Engineer: The target is a Roadblock/LAMTOR2 domain-containing protein from Oligohymenophorea: MQPINDINVDEVLRGLSSVEGANGFVIFNQDCIPLKRSEKNITYEKAVHMSALVADLWNVTKKCIQRELRSADNDLEIIRIRTKAQSEYIISQQGDYTMIGIQLCGKAIEEAKQAAAAEAQAAAEAEKAKKGDKEQS

The starting design is a 73-residue minibinder: SSEALRNVEARAKEILKEAEEAGGSPEIKREAYFEITLLYMKQVMKALQQEVEEEYLARGLEPPPSIEEALAQ

Structure prediction before any mutation:
């Protein structure tokens, strides 16, 4: 009987974070309490704010679909928001959880790759300079 | 690690392969990455729900309503 597997959840989250352009996530419950977040780039305060806004958006969208479309089988599955900064917020609800995935697109991916490469080059040059000093004999 | 994660990873590779076979344009890849992202997100939420459900059942408590509704009689 193995009811809990924290490794499974965290491993899937690492997989999500390795997707090209992945730029963060928040998972929150039905009380709008953030349960997990990408801590490197999303503070708890930001996650709380995002959770509250997204929960309101989801509920309004769901009511609009149910009331205006009046289809018993037409339930909200995903909300996909693309911003002018070429990022997307992908929102889906399953059971008691709502998850926000943030995905960079287009030029934003290339800019992020260039920034990471510049950072890596600067770190390599700094390390090279340190090794050169130690190897002077 | 879990068989569910390996299945998601395999499906993600299939999605990327299909995108490349369709021409691999930036727009096609954008849609592929969207599908992969959603695939992982759904698996995360499923795993969390299963962890909570199993904890409740192990303690003899009633599972959350949404899980109970999915298992409805």
């Amino acid at each position: 009987m193995q009811p809990i597997n924290d490794i499974n959840v965290d491993e899937v989250l690492r997989g999500l974070s390795s997707v090209e352009g992945a730029n963060g996530f928040v998972i929150f419950n039905q009380d709008c309490i953030p349960l997990k977040r990408s801590e490197k780039n999303i503070t708890y305060e930001k996650a709380v704010h995002m959770s509250a806004l997204v929960a309101d958006l989801w509920n309004v969208t769901k009511k609009c679909i149910q009331r205006e479309l009046r289809s018993a089988d037409n339930d909200l599955e995903i909300i996909r928001i693309r911003t002018k900064a070429q990022s997307e917020y992908i929102i889906s609800q399953q059971g008691d959880y709502t998850m926000i995935g943030i995905q960079l697109c287009g030029k934003a991916i290339e800019e992020a790759k260039q920034a990471a490469a510049a950072e890596a080059q600067a770190a390599a040059e700094a390390e090279k300079a340190k090794k050169g000093d130690k190897e002077q004999s | 690690s879990s068989e569910a994660l390996r299945n998601v990873e395999a499906r993600a590779k299939e999605i990327l392969k299909e995108a490349e076979e369709a021409g691999g344009s930036p727009e096609i890849k954008r849609e592929a990455y969207f599908e992969i992202t959603l695939l992982y997100m759904k698996q995360v939420m499923k795993a969390l729900q299963q962890e909570v459900e199993e904890e409740y059942l192990a303690r003899g408590l009633e599972p959350p309503p949404s899980i109970e509704e999915a298992l409805a009689q």

Where do they meet?

Analyst: The binder's second helix lies across a hydrophobic surface formed by the target's helical V12 and L16 and its strand residues I90 and M99. Charged target residues E20, E77 and R80 line the rim. All structures and binding effects here come from computation, not measurement.

Engineer: What does the first step, Q49M, do?

Analyst: The modelled interaction gets stronger, making this the incumbent, the design to beat. Late in the second helix, glutamine touches target Y97; methionine keeps that contact and reaches target Q94. Its flexible, nonpolar chain may suit the aromatic ring better.

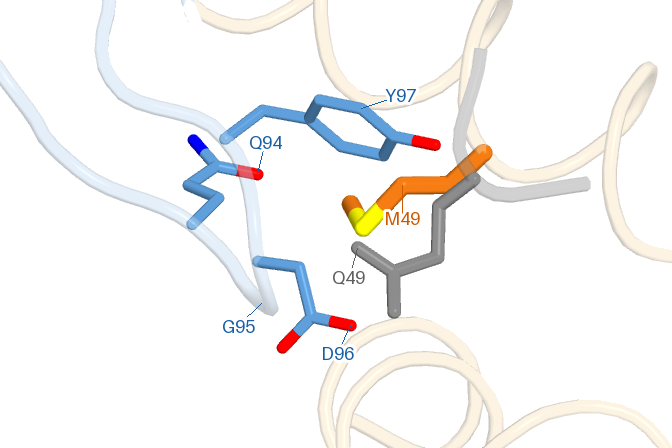
Q49M beside target Q94 and Y97, with the old side chain gray, the new one orange and target residues blue. The close-ups each come from a single predicted structure, whose polar contacts are dashed; the text goes by what most predictions agree on, which may be fewer bonds.

Engineer: And I36F, earlier in that helix?

Analyst: It makes the predicted interaction far weaker, so I36 stays. Isoleucine meets target V19, while phenylalanine also reaches G15 and L16. The rigid ring may crowd the target helix, so broader contact need not mean better fit.

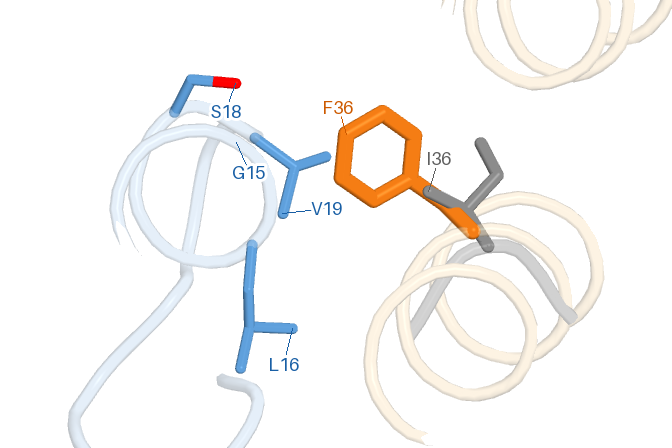
I36F near target G15, L16 and V19.

Engineer: How about F34P with M41I?

Analyst: The modelled interaction weakens, and both are dropped. Phenylalanine rests against target I78, R80 and I90; proline meets E88, Q103 and C105 instead, and could distort the binder helix. Isoleucine keeps methionine's contacts with target I90 and M99 but loses G101. Either replacement could be responsible.

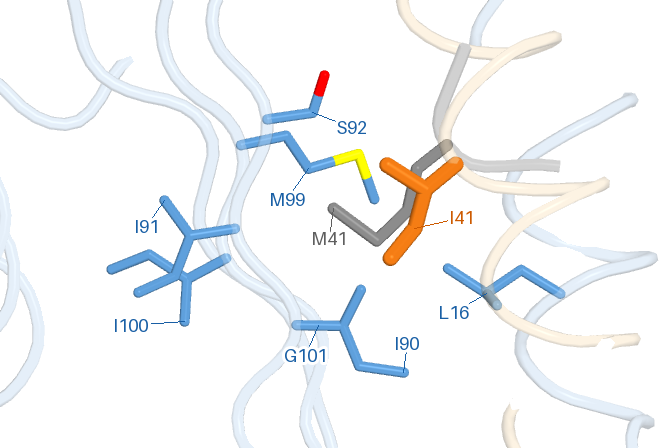
M41I near target I90, M99 and G101.

Engineer: What happens with K42R?

Analyst: Predicted strength is about the same, and lysine remains. Both positive side chains form a salt bridge with target E77, so charge may matter more than shape here.

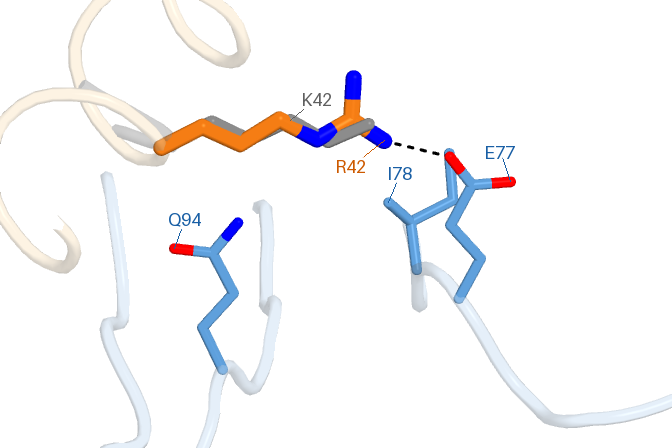
K42R beside target E77.

Engineer: And V44A?

Analyst: This strengthens the modelled interaction and joins the incumbent. Alanine touches target V12, L13 and M99, just as valine does. The contacts alone don't explain the gain, but alanine favors helices and may sit more easily in a tight space.

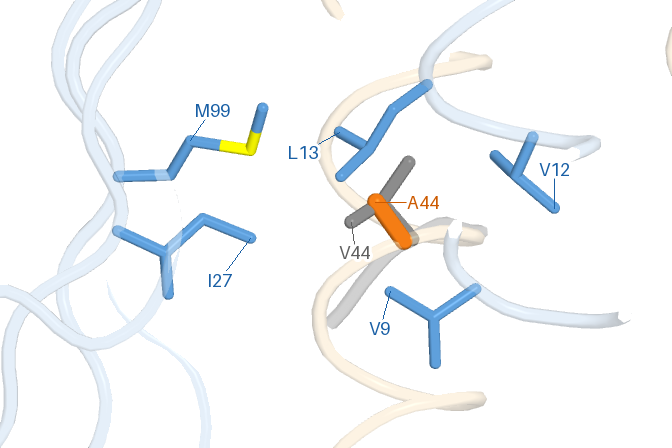
V44A among target V12, L13 and M99.

Engineer: What about L38D together with A70V?

Analyst: The computed interaction hardly changes, so neither is kept. Leucine lies against target I78, which aspartate only grazes. In the binder's third helix, alanine skims target G95, and valine skims Q94 too. Both positions seem tolerant, though opposing effects could cancel.

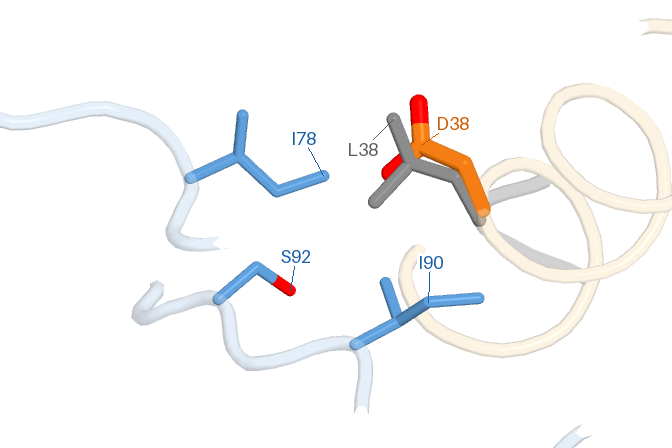
L38D near target I78, I90 and S92.

Engineer: How does Q43L fare?

Analyst: Modelled strength holds level, and Q43 stays. Leucine retains glutamine's contact with target V12 and adds I7, but the extra hydrophobic contact brings no evident benefit.

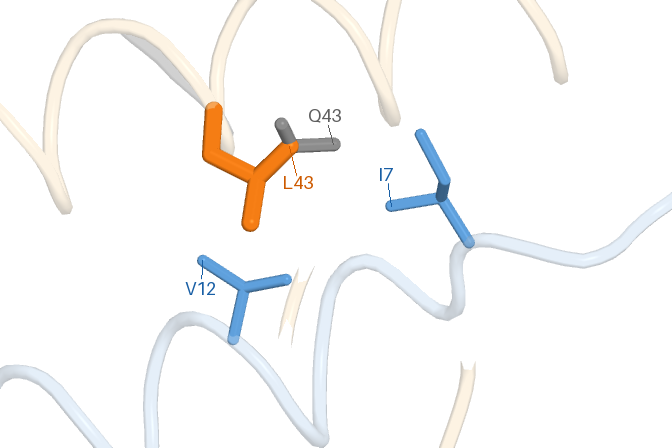
Q43L beside target I7 and V12.

Engineer: What comes of Y33L with E53R?

Analyst: The predicted interaction grows stronger, and the incumbent takes both. Tyrosine touches target V19, E20 and Q103, hydrogen bonding to E20; leucine keeps only Q103. Binder K29 now forms a salt bridge with target E20, perhaps because the smaller residue makes room, though it also nears the target's positive K113. Position 53 has no steady target contact before or after, but its charge reversal could still matter, so neither replacement gets sole credit.

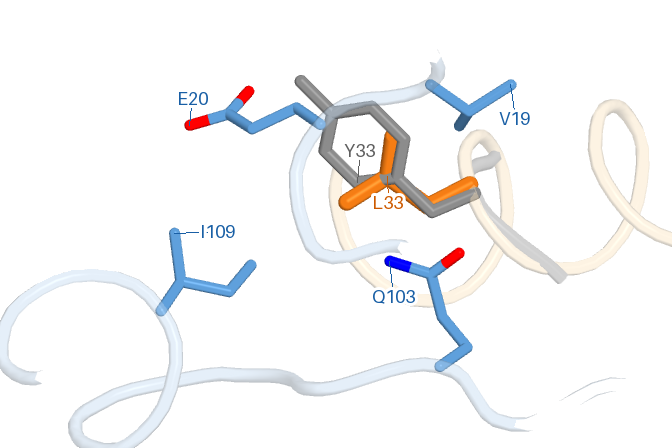
Y33L near target V19, E20 and Q103.

Engineer: And L33D with Y40Q?

Analyst: The modelled interaction becomes much weaker, and the pair is discarded. Aspartate trades leucine's packing against target Q103 for a backbone hydrogen bond and brings negative charge near target E20. Tyrosine covers target G15, L16 and V19, whereas glutamine meets only L16. Repulsion and lost coverage may both contribute.

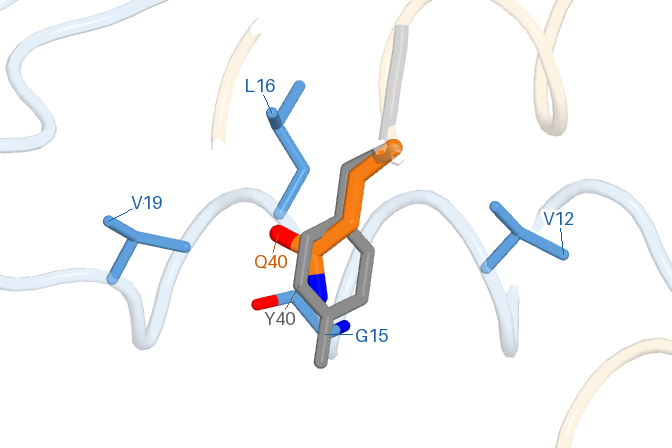
Y40Q near target G15, L16 and V19.

Engineer: What does L38Y do?

Analyst: It leaves predicted strength essentially unchanged, so L38 stays. Tyrosine preserves the contact with target I78, reaches S92 and hydrogen bonds to E77. With aspartate also tolerated in a paired step, this position looks permissive.

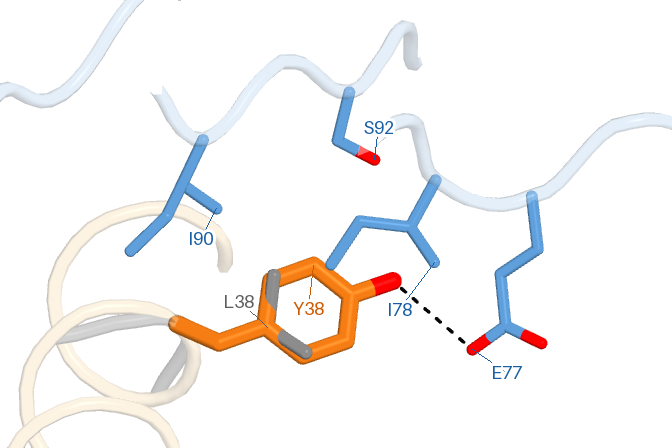
L38Y beside target E77, I78 and S92.

Engineer: How about T37Y with Y40V?

Analyst: Together they weaken the computed interaction greatly, and the incumbent stands. Threonine touches target L16 and I90 and hydrogen bonds to Q103. Tyrosine spreads further, bonding instead to the target backbone at G24 and I102, and may be too bulky. Valine at 40 loses target G15 and V19. Both steps that remove Y40 fare badly, suggesting its ring matters, though neither isolates it.

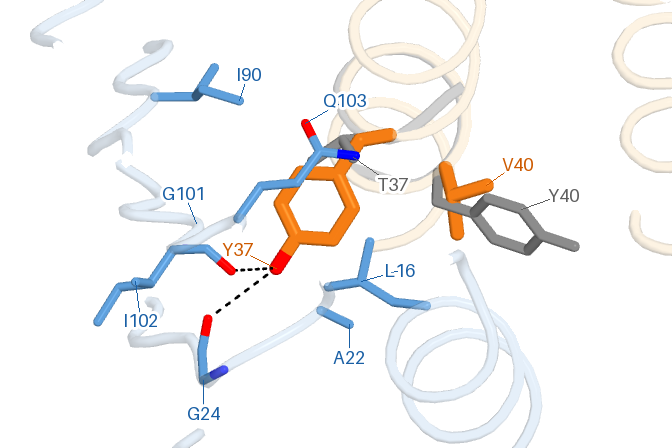
T37Y and Y40V with target L16, G24, I90, I102 and Q103.

Engineer: And F34Y?

Analyst: There is little difference in the modelled interaction, and F34 remains. Tyrosine still meets target R80 and I90 but loses I78. Keeping an aromatic ring may be enough.

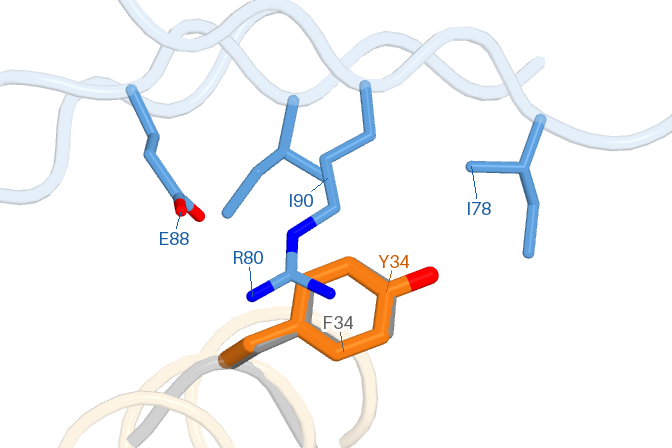
F34Y near target I78, R80 and I90.

Engineer: What about A44F?

Analyst: The predicted interaction gets far weaker, so alanine stays. Phenylalanine adds target V9 and I27 to alanine's neighbors, while binder T37 loses target L16 and binder M41 loses target I100. The ring probably wedges into too little space, consistent with alanine also beating valine.

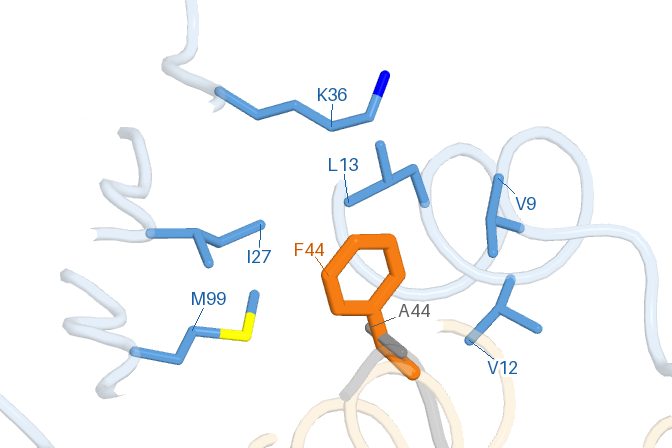
A44F among target V9, V12, L13, I27 and M99.

Engineer: How does A70S turn out?

Analyst: Computed strength stays about even, and A70 is retained. Where alanine brushes target G95, serine hydrogen bonds to its backbone. At the interface edge, that may merely replace a bond to water.

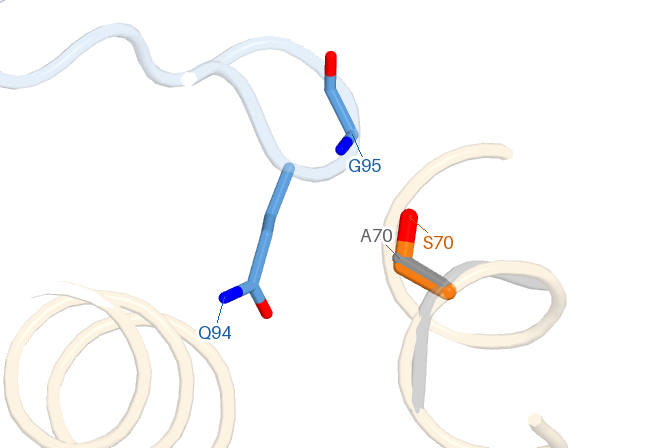
A70S beside target Q94 and G95.

Engineer: And M45I?

Analyst: The modelled interaction scarcely moves, leaving M45 in place. Methionine stretches along target S92, Q93, Q94, T98 and M99; the shorter isoleucine keeps only Q94 and M99. The full reach appears dispensable.

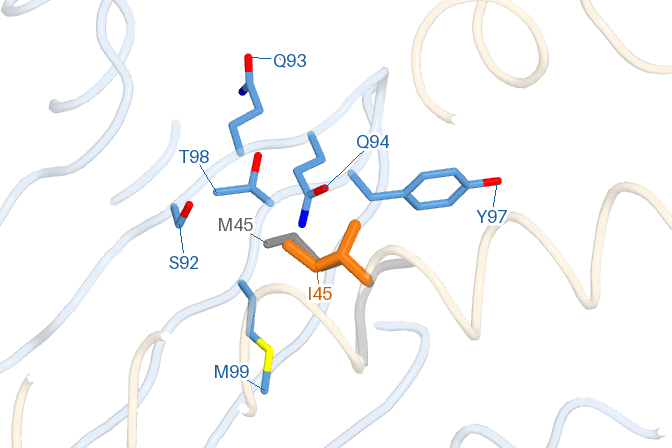
M45I near target S92, Q94 and M99.

Engineer: What about M45L?

Analyst: Predicted strength is again similar, so methionine stays. Leucine gives up target S92 and T98 and picks up Y97. These strands seem to accept several hydrophobic shapes.

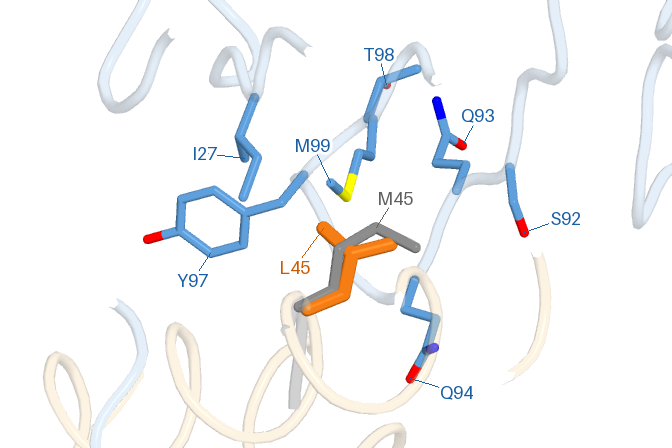
M45L near target Q93, Q94, Y97 and M99.

Engineer: What does Q43L do on the present incumbent?

Analyst: It makes no appreciable difference to the modelled interaction and is not kept. Leucine again touches target I7 as well as V12, while binder Q50 loses its contact with I7, possibly an even trade.

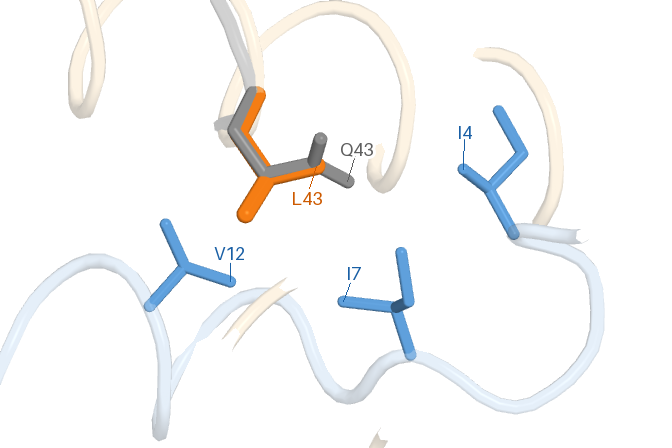
Q43L with target I4, I7 and V12.

Engineer: Which design is best overall?

Analyst: The one carrying Y33L, V44A, Q49M and E53R. Its predicted interaction is far stronger than the start's, and its interface is modelled with confidence: SSEALRNVEARAKEILKEAEEAGGSPEIKREALFEITLLYMKQAMKALMQEVREEYLARGLEPPPSIEEALAQ

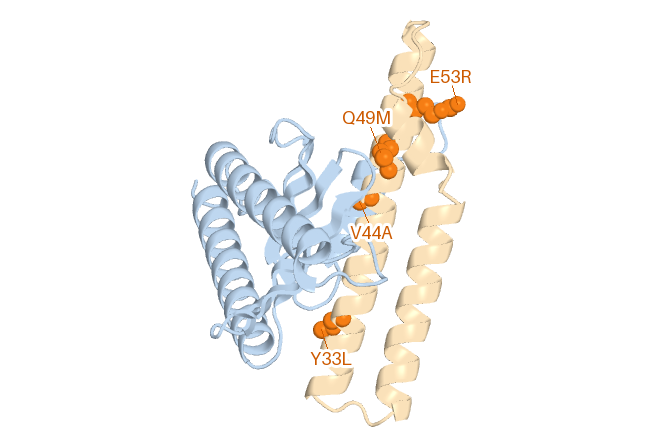
The final complex, with the target pale blue, the binder pale orange and side chains that differ from the start as orange spheres.

Engineer: So what does this target want from a binder?

Analyst: The predictions favor a helix with a closely fitted, mostly hydrophobic face. On the binder, that means aromatic rings at 34 and probably 40, compact T37, methionine at 41, a small residue at 44, and nonpolar chains at 45, 48 and 49. Leucine at 33 is favored in company with R53. At the rim, binder K29, E31 and K42 pair with target E20, R80 and E77, respectively, while binder positions 38, 43 and 70 tolerate variety.

The predictions disfavor phenylalanine at 36 or 44. Less certainly, since these come from paired replacements, they also disfavor proline at 34, negative charge at 33, bulk at 37 and a smaller side chain at 40.